# Nanobody mutants against a Shewanella OmpA-like domain-containing protein

Target, an OmpA-like domain-containing protein from Shewanella: MRILAVILMLMSVKSWANCDSNNDLGGISFDKNSSYFGKAASQVLDAILDPTAPGYLRLEFAINSNEGDEQLRQYNLWLAQRRIDRVREYLGNKGFAAPVVSLIRTAATDTSRNLQLVWCEESDSAPKSLVADR

Starting nanobody, numbered sequentially: QVQLVESGGGLVQAGGSLRLSCAASGSISNYFSYGWYRQAPGKQRELVAAITSRGRINYADSVKGRFTLSRDNAKNTVYLQMNSLKPEDTAVYYCNVLLRGQYWGQGTQVTVSS

Modelled complex:
């Protein structure tokens, strides 16, 4: 009986606690109401395609938890997931081979529409419980 | 910590050439990206050229065919050969290493006069 495996990936929260914030690889910005990104963002992603150390890439996107009614919050959550999916697709098409995990964080004040790229080195945690258990 | 030392900037006439050098302190073998960005007055910093540790080179479209990035691993140094320079190439050029976070040089001014 594996009901807990469906719940929200408690392992993801643990993995976050083990990543050093100094592993920030920069970020990419999106236009309002768009999940597509332009050449400046592509250049940021192209810079990270060839990691030579063991680890994984974490994609972080924040949405404002206090904005609007429930429909607006659901739209913003859907759009955030779309933005992450576009980035995952781009990286996959370019041959990025390390594991990728994603996080949508609800933050009261963040309106930047910025997806943050964080490299988590294997020595920082045991992230295989997030990936290998699936 | 990584320290980056740039050299080779200066004043040049349009159509001329310059070669920028950036030397990194210590050995840096596991970087994501090593290369050059530039920032013109009133503009955002933009990629010029960078190389991954596995040898993938990325150029801005505006410099392709005119600028050449090369690397000397023994010296932990990257070079930017800038040919056919245009006034719009005028900027401060910054060396950058993306490793565990970003490391930046202090910048070197390139000025292209007509």
């Amino acid at each position: 009986m594996r009901i807990l495996a469906v719940i929200l990936m408690l392992m993801s929260v643990k993995s976050w606690a083990n990543c050093d914030s100094n592993n920030d690889l920069g970020g990419i910005s999106f236009d309002k109401n768009s999940s597509y990104f332009g050449k400046a963002a592509s250049q940021v992603l192209d810079a990270i395609l060839d990691p030579t150390a063991p680890g994984y890439l974490r994609l972080e996107f924040a949405i404002n938890s206090n904005e609007g009614d429930e429909q607006l919050r659901q739209y913003n959550l859907w759009l955030a997931q779309r933005r992450i999916d576009r980035v995952r697709e781009y990286l996959g098409n370019k041959g990025f081979a390390a594991p990728v995990v994603s996080l949508i964080r609800t933050a009261a004040t963040d309106t930047s529409r910025n997806l943050q790229l964080v490299w988590c080195e294997e020595s920082d945690s045991a992230p295989k419980s997030l990936v290998a258990d699936r | 910590q990584v320290q980056l030392v740039e050299s080779g900037g200066g004043l040049v006439q349009a159509g001329g050439s310059l070669r920028l050098s950036c030397a990194a302190s210590g050995s840096i073998s596991n970087y994501f990206s090593y290369g050059w960005y530039r920032q013109a007055p009133g503009k955002q910093r933009e990629l010029v050229a960078a190389i991954t540790s596995r040898g993938r080179i990325n150029y801005a479209d505006s410099v392709k065919g005119r600028f050449t990035l090369s690397r000397d691993n023994a010296k932990n140094t990257v070079y930017l050969q800038m040919n056919s320079l245009k006034p719009e190439d005028t900027a401060v050029y910054y060396c950058n290493v993306l490793l565990r976070g970003q490391y930046w040089g202090q910048g070197t001014q390139v000025t292209v006069s007509s």

All structures and binding outcomes were computed, and none was checked by experiment.

## 1. p.Ser33Met + p.Asn58Lys

In the binder, Ser33 (CDR1) rested against target Ala47, and Asn58 (CDR2) grazed target Asp46 and Ala47. Predicted binding was severely impaired relative to the starting design, which remained the baseline. The mutant could not be placed reliably, and neither mutation could be singled out.

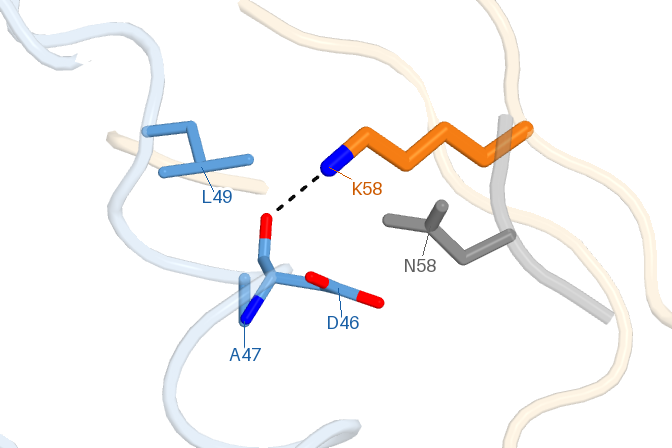
Binder p.Asn58Lys near target Asp46, Ala47 and Leu49, with the old side chain gray, the new one orange and target residues blue. These views use one predicted model apiece and draw its polar contacts as dashes; the text goes by what most predictions agree on, which may be fewer bonds.

## 2. p.Ser33Asn + p.Leu98Asp

Binder Ser33 contacted target Ala47, while Leu98 (CDR3) lay against target Leu25. Swapping in this pair left a much weaker predicted binder, with no dependable binding position. A carboxylate would be poorly suited to a leucine surface, although Asn33 may also have contributed.

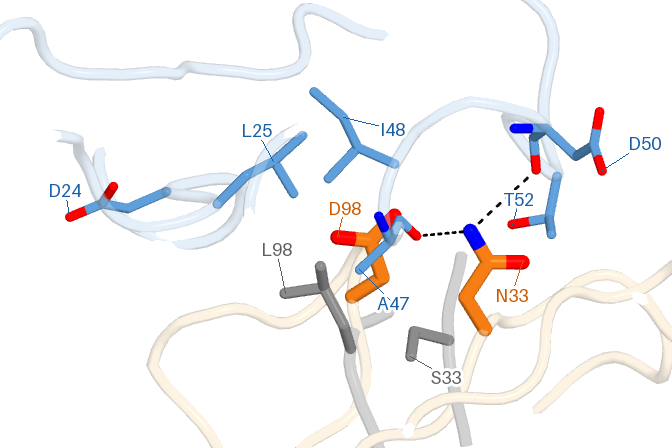
Binder p.Ser33Asn + p.Leu98Asp, with target Leu25, Ala47 and Ile48.

## 3. p.Arg100Tyr

Arg100, in CDR3, formed a hydrogen bond to target Asn23 and a salt bridge with target Glu121. In silico, the mutation lowered affinity. Tyr100 packed against target Asn22 and Glu121 and hydrogen-bonded to the latter, but these neutral contacts apparently did not make up for the charge pair.

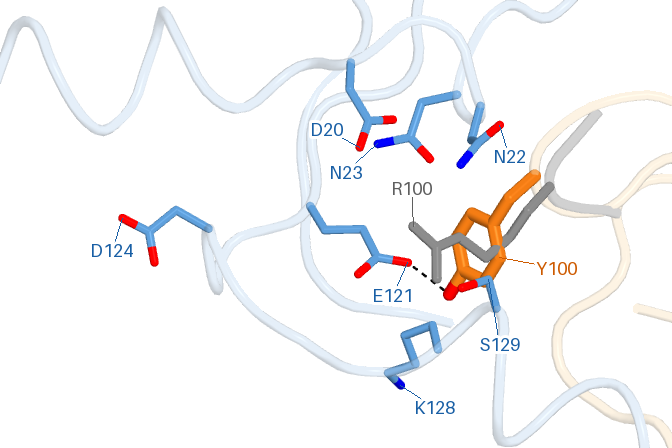
Binder p.Arg100Tyr, with target Asn22, Asn23 and Glu121.

## 4. p.Ser29Gln + p.Ser33Gln

In CDR1, Ser29 had no persistent target contact, and Ser33 touched target Ala47. The modelled interaction gained strength, and this mutant became the baseline. Gln29 remained free of steady contacts, while Gln33 still met Ala47. The longer side chain may have covered that alanine better, but the mutations were not tested separately.

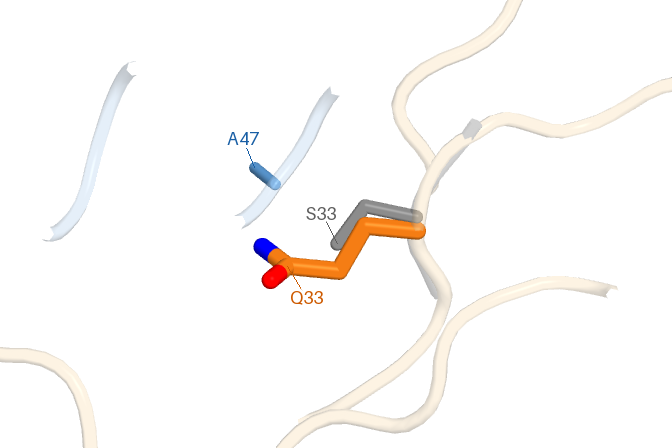
Binder p.Ser33Gln beside target Ala47.

## 5. p.Asn30Asp + p.Phe32Ser

Binder Asn30 (CDR1) hydrogen-bonded to target Thr52 and packed against it and Ala53. Binder Phe32 occupied a hydrophobic patch formed by target Leu25, Ile48, Pro51 and Trp119. Predicted recognition was far poorer than in the baseline, and the binding geometry was uncertain. Serine probably left the patch unfilled, and the new charge at position 30 may have added to the loss.

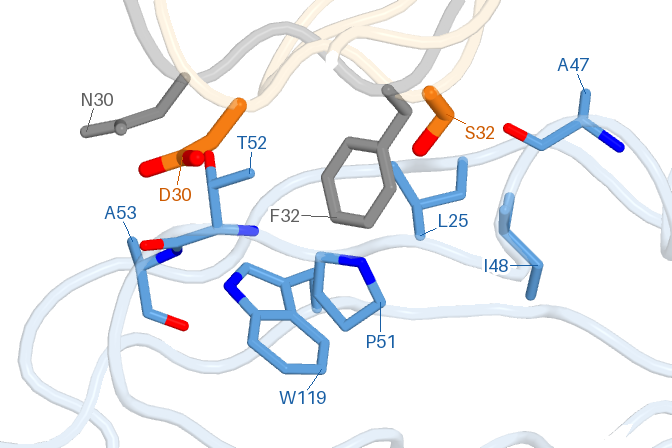
Binder p.Asn30Asp + p.Phe32Ser overlaid on the baseline pose, with target Leu25, Ile48, Pro51, Thr52 and Trp119.

## 6. p.Leu98Ile + p.Leu99Glu

In CDR3, Leu98 leaned on target Leu25, which Leu99 only brushed. According to the prediction, the pair made the binder much worse at holding the target. The new residues kept similar contacts, and binder Gln102 gained a hydrogen bond to the Leu25 backbone. The contacts did not explain the loss, though altered branching or a charge near Leu25 could have been unfavorable.

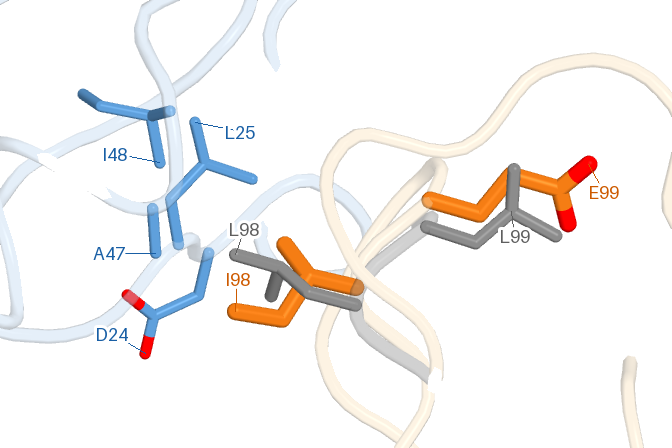
Binder p.Leu98Ile + p.Leu99Glu, with target Asp24, Leu25, Ala47 and Ile48.

## 7. p.Tyr31Phe

Tyr31, in CDR1, made no lasting contact with the target. Predicted binding improved, and Phe31 joined Gln29 and Gln33 in the baseline. Phe31 had no steady target contact either, so removing the hydroxyl presumably acted indirectly, perhaps through the shape of the loop carrying Asn30 and Phe32.

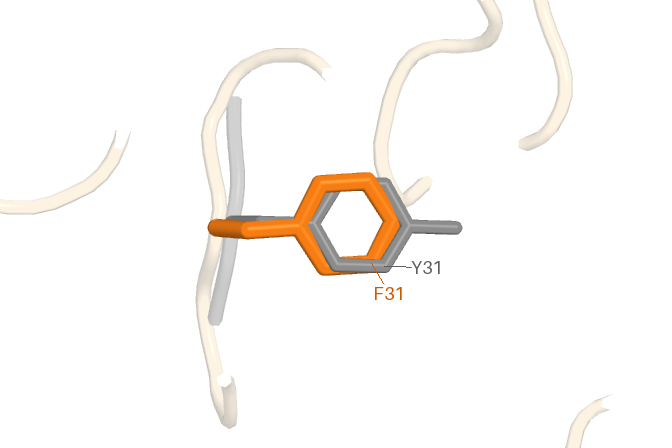
Binder p.Tyr31Phe, with no target residue close enough to be drawn.

## 8. p.Leu99Met

Binder Leu99 made only glancing contact with target Leu25. Swapping in methionine produced a far weaker predicted binder. Met99 was equally peripheral, while binder Arg54 lost its hydrogen bond to the backbone of target Pro51. These changes offered no clear explanation, but leucine may have helped to support CDR3.

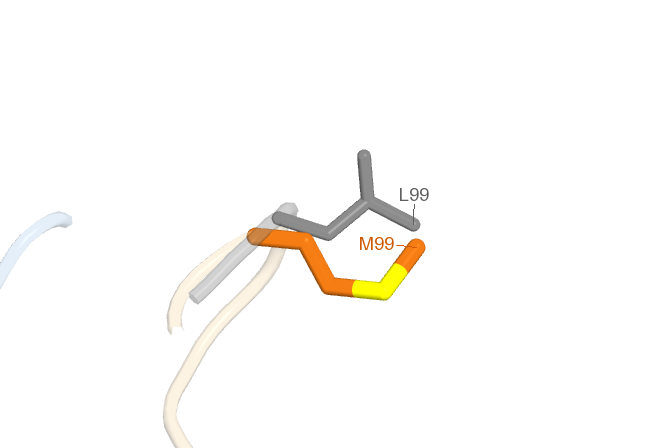
Binder p.Leu99Met, with no target residue near enough to be shown.

## 9. p.Asn30Gln + p.Phe32Tyr

Binder Asn30 engaged target Thr52 and Ala53, and Phe32 sat among target Leu25, Ile48, Pro51 and Trp119. In silico, the pair lowered affinity sharply, and no trustworthy complex emerged. Although both mutations were conservative, a longer amide could have misaligned the hydrogen bond to Thr52, and a hydroxyl could have disturbed the nonpolar patch.

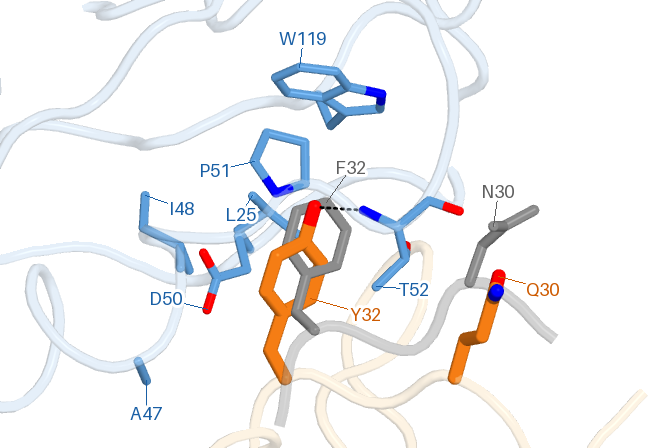
Binder p.Asn30Gln + p.Phe32Tyr, with target Leu25, Ile48, Pro51, Thr52 and Trp119.

## 10. p.Asn30Val + p.Ser53Lys

Binder Asn30 hydrogen-bonded to target Thr52, and Ser53 (CDR2) to the backbone of target Asp50. The modelled interaction lost much of its strength, and the binder's placement was unresolved. Valine has no side-chain hydrogen-bonding group, and lysine is much longer than serine, so either could have spoiled the fit to this target loop.

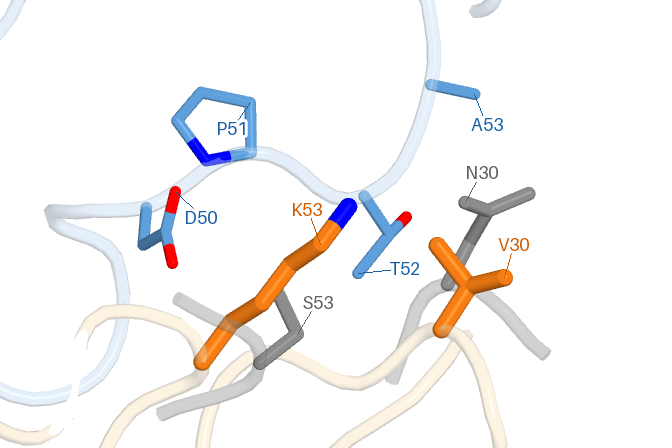
Binder p.Asn30Val + p.Ser53Lys, with target Asp50, Pro51, Thr52 and Ala53.

## 11. p.Asn30Leu

Binder Asn30 combined a hydrogen bond to target Thr52 with packing on Thr52 and Ala53. With leucine there, predicted recognition was far poorer than in the baseline. Leu30 still touched Thr52 and bonded to it through the backbone, but Ala53 contact disappeared, as did the bond from binder Arg54 to target Pro51. As leucine is similar in size, the result suggested that the amide itself mattered.

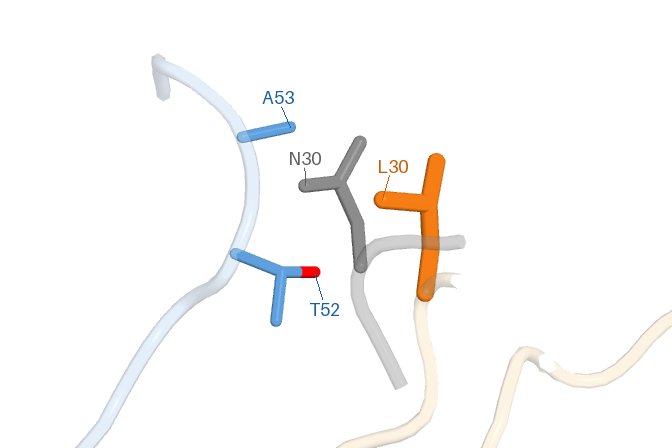
Binder p.Asn30Leu beside target Thr52 and Ala53.

## 12. p.Phe32Tyr + p.Asn58Ser

Binder Phe32 filled the hydrophobic patch around target Ile48 and Trp119, whereas Asn58 only skimmed target Asp46. The pair was predicted to make the binder much worse at holding the target, and no pose could be assigned with confidence. Tyr32 was the likelier cause given its extensive contact site, but this mutant did not isolate it.

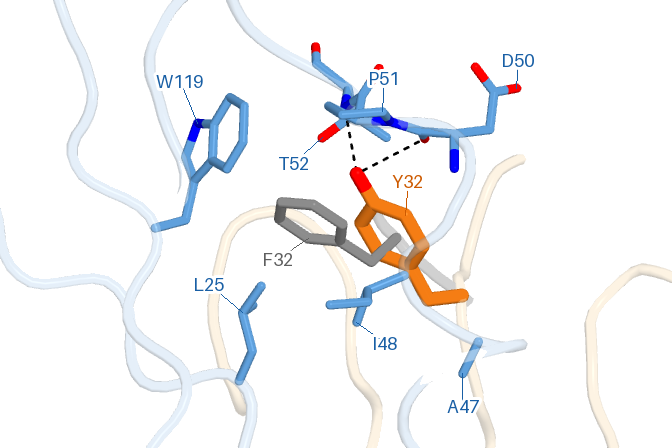
Binder p.Phe32Tyr from the double mutant, with target Leu25, Ile48, Pro51 and Trp119.

## 13. p.Phe32Tyr

Here only binder Phe32, which contacted target Leu25, Ile48, Pro51 and Trp119, was changed. Predicted binding was severely impaired. Tyr32 kept most of these neighbors but exchanged Trp119 for target Thr52. Binder Asn30 lost its hydrogen bond to target Thr52 and its contact with Ala53, and the binder's own Thr52 lost its bond to target Asp50. The added hydroxyl apparently shifted the ring and its surroundings, which could also account for mutants 9 and 12.

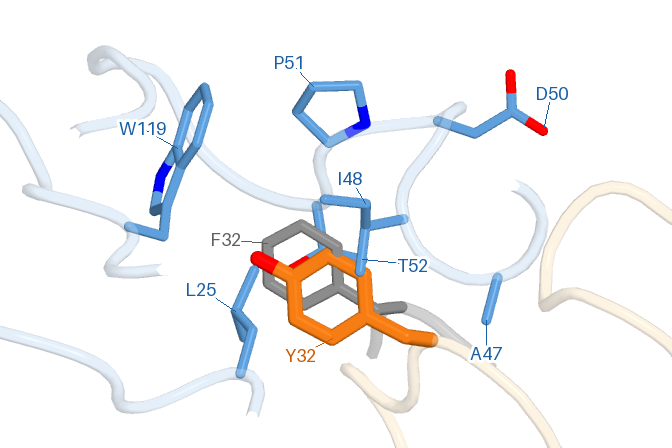
Binder p.Phe32Tyr alone, with target Leu25, Ile48, Pro51, Thr52 and Trp119.

## 14. p.Ser53Gly + p.Arg54Leu

In CDR2, Ser53 hydrogen-bonded to the backbone of target Asp50, while Arg54 lay against target Asp50 and Thr52 and bonded to the Pro51 backbone. Swapping in the pair gave a stronger predicted binder, which became the baseline. Gly53 made only faint contact, and Leu54 retained the packing on Asp50 and Thr52. The lost hydrogen bonds were thus dispensable in this combination, perhaps because a flexible glycine let the leucine settle against the target loop.

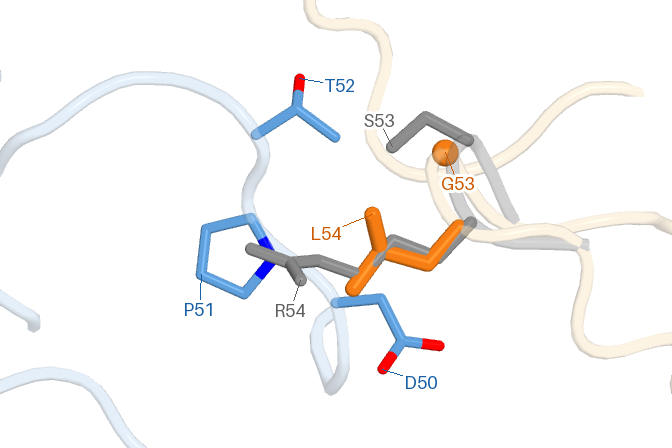
Binder p.Ser53Gly + p.Arg54Leu, with target Asp50, Pro51 and Thr52.

## 15. p.Asn30Arg + p.Gly53Ser

Binder Asn30 held target Thr52 and Ala53, and Gly53 lightly touched target Asp50 and Thr52. In silico, the pair lowered affinity. Arg30 kept Ala53 and formed a salt bridge with target Glu121, but gave up Thr52. Ser53 regained its bond to the Asp50 backbone. The added polar contacts apparently did not offset losing Asn30, Gly53 or both.

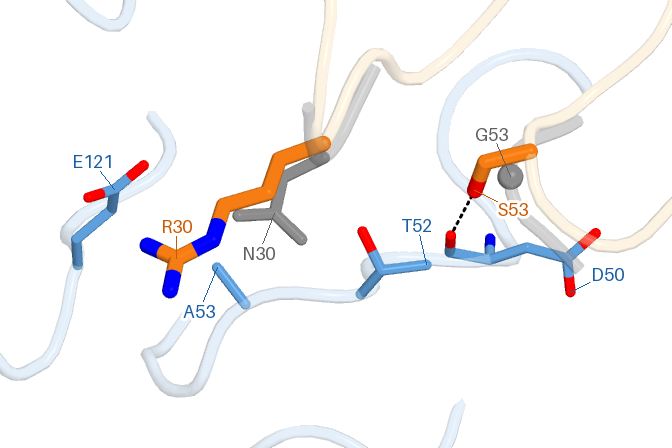
Binder p.Asn30Arg + p.Gly53Ser, with target Asp50, Thr52, Ala53 and Glu121.

## 16. p.Phe31Tyr + p.Gly53Lys

Binder Phe31 had no stable target contact, and Gly53 sat at the fringe of target Asp50 and Thr52. The modelled interaction was much weaker than the baseline's. Tyr31 made no steady contact, and Lys53 packed on Thr52 without pairing with Asp50. Undoing the change from mutant 7 probably contributed, as may the bulk of lysine.

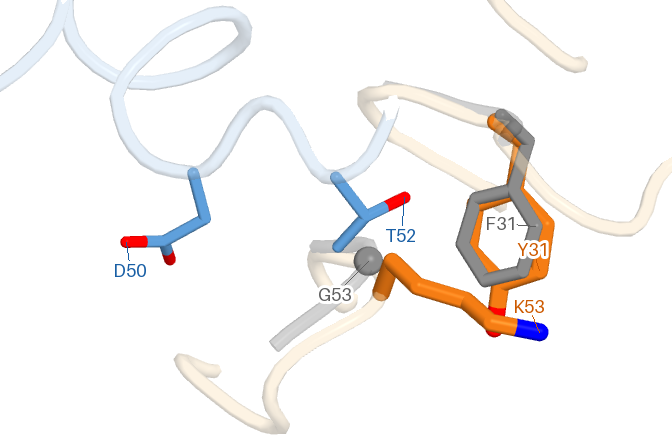
Binder p.Phe31Tyr + p.Gly53Lys, with target Asp50 and Thr52.

## 17. p.Gly53Arg

Binder Gly53 made marginal contact with target Asp50 and Thr52. With arginine, predicted recognition was poorer than in the baseline. Arg53 bonded to the target Pro51 backbone and packed on target Thr52, which binder Phe32 now also touched. Binder Arg56 gained packing on target Asp50 and a bond to the target Lys94 backbone. However, binder Asn30 lost its hold on Thr52 and Ala53, suggesting that the large side chain displaced a more valuable interaction.

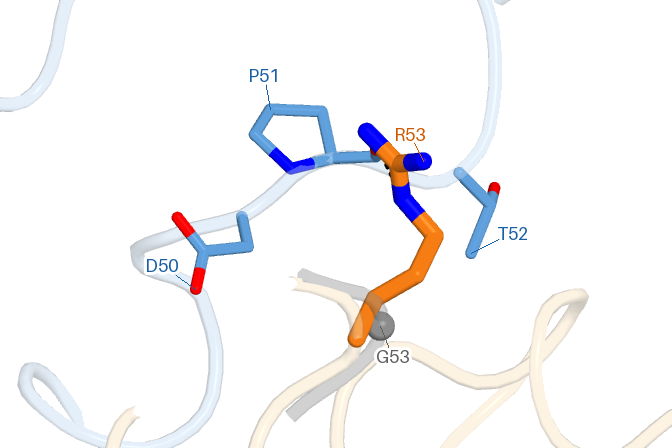
Binder p.Gly53Arg, with target Asp50, Pro51 and Thr52.

## 18. p.Phe31Met + p.Phe32Pro

Binder Phe31 lacked steady target contacts, whereas Phe32 nestled against target Leu25, Ile48, Pro51 and Trp119. According to the prediction, the mutant was far worse at holding the target, and it had no reliable pose. Proline probably both vacated the patch and constrained the CDR1 backbone, but the effect of Met31 could not be separated.

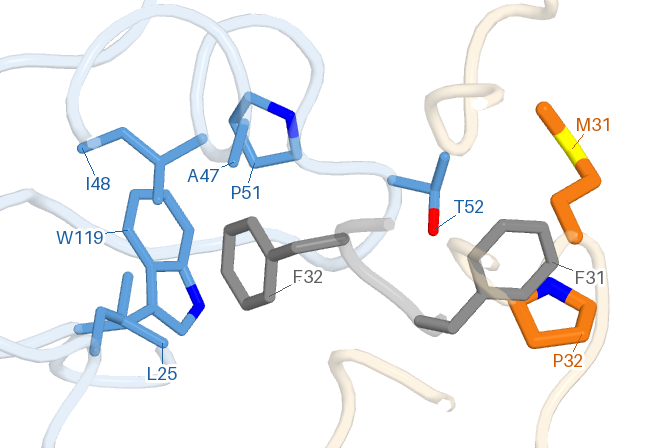
Binder p.Phe31Met + p.Phe32Pro overlaid on the baseline pose, with target Leu25, Ile48, Pro51 and Trp119.

## Final design and target preferences

Mutant 14 was the best design, carrying p.Ser29Gln + p.Tyr31Phe + p.Ser33Gln + p.Ser53Gly + p.Arg54Leu. Its interface was modelled with confidence, and its predicted binding was far better than that of the starting nanobody.

Final sequence: QVQLVESGGGLVQAGGSLRLSCAASGSIQNFFQYGWYRQAPGKQRELVAAITGLGRINYADSVKGRFTLSRDNAKNTVYLQMNSLKPEDTAVYYCNVLLRGQYWGQGTQVTVSS

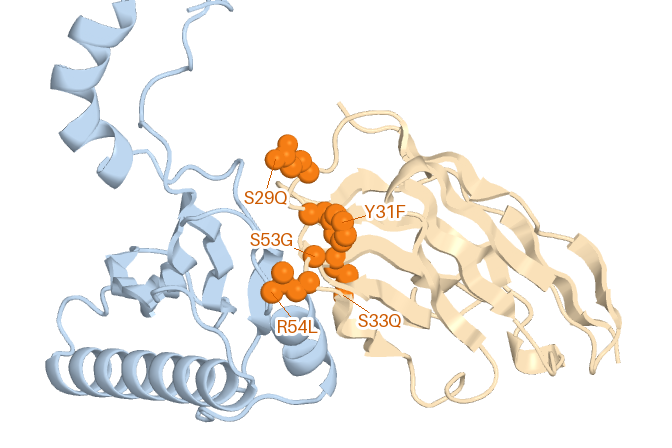
The final complex, with the target pale blue, the binder pale orange and side chains differing from the start shown as orange spheres.

The predictions favored phenylalanine at binder position 32 for the target patch of Leu25, Ile48, Pro51 and Trp119, and the short amide of Asn30 for target Thr52 and Ala53. In CDR3 they favored Leu98 against target Leu25, leucine at 99 and a positive Arg100 opposite target Glu121. Gly53 with Leu54 suited the target loop from Asp50 to Thr52. Gln33 over target Ala47, introduced with Gln29, was also preferred, as was Phe31 outside the contact surface.

Other modelled contacts were never varied. Binder Thr52 hydrogen-bonded to target Asp50, and binder Arg56 and Asp61 formed salt bridges with target Asp50 and Lys39, respectively. Binder Leu47 packed on target Gln43, and Gly101 made a backbone hydrogen bond with target Asp24.

The predictions argued against replacing Asn30 or Leu99, adding even a hydroxyl to Phe32, neutralizing Arg100 with tyrosine, or placing a long basic residue at position 53. Extra polar contacts did not improve predicted binding when they came at the expense of Asn30's hold on target Thr52.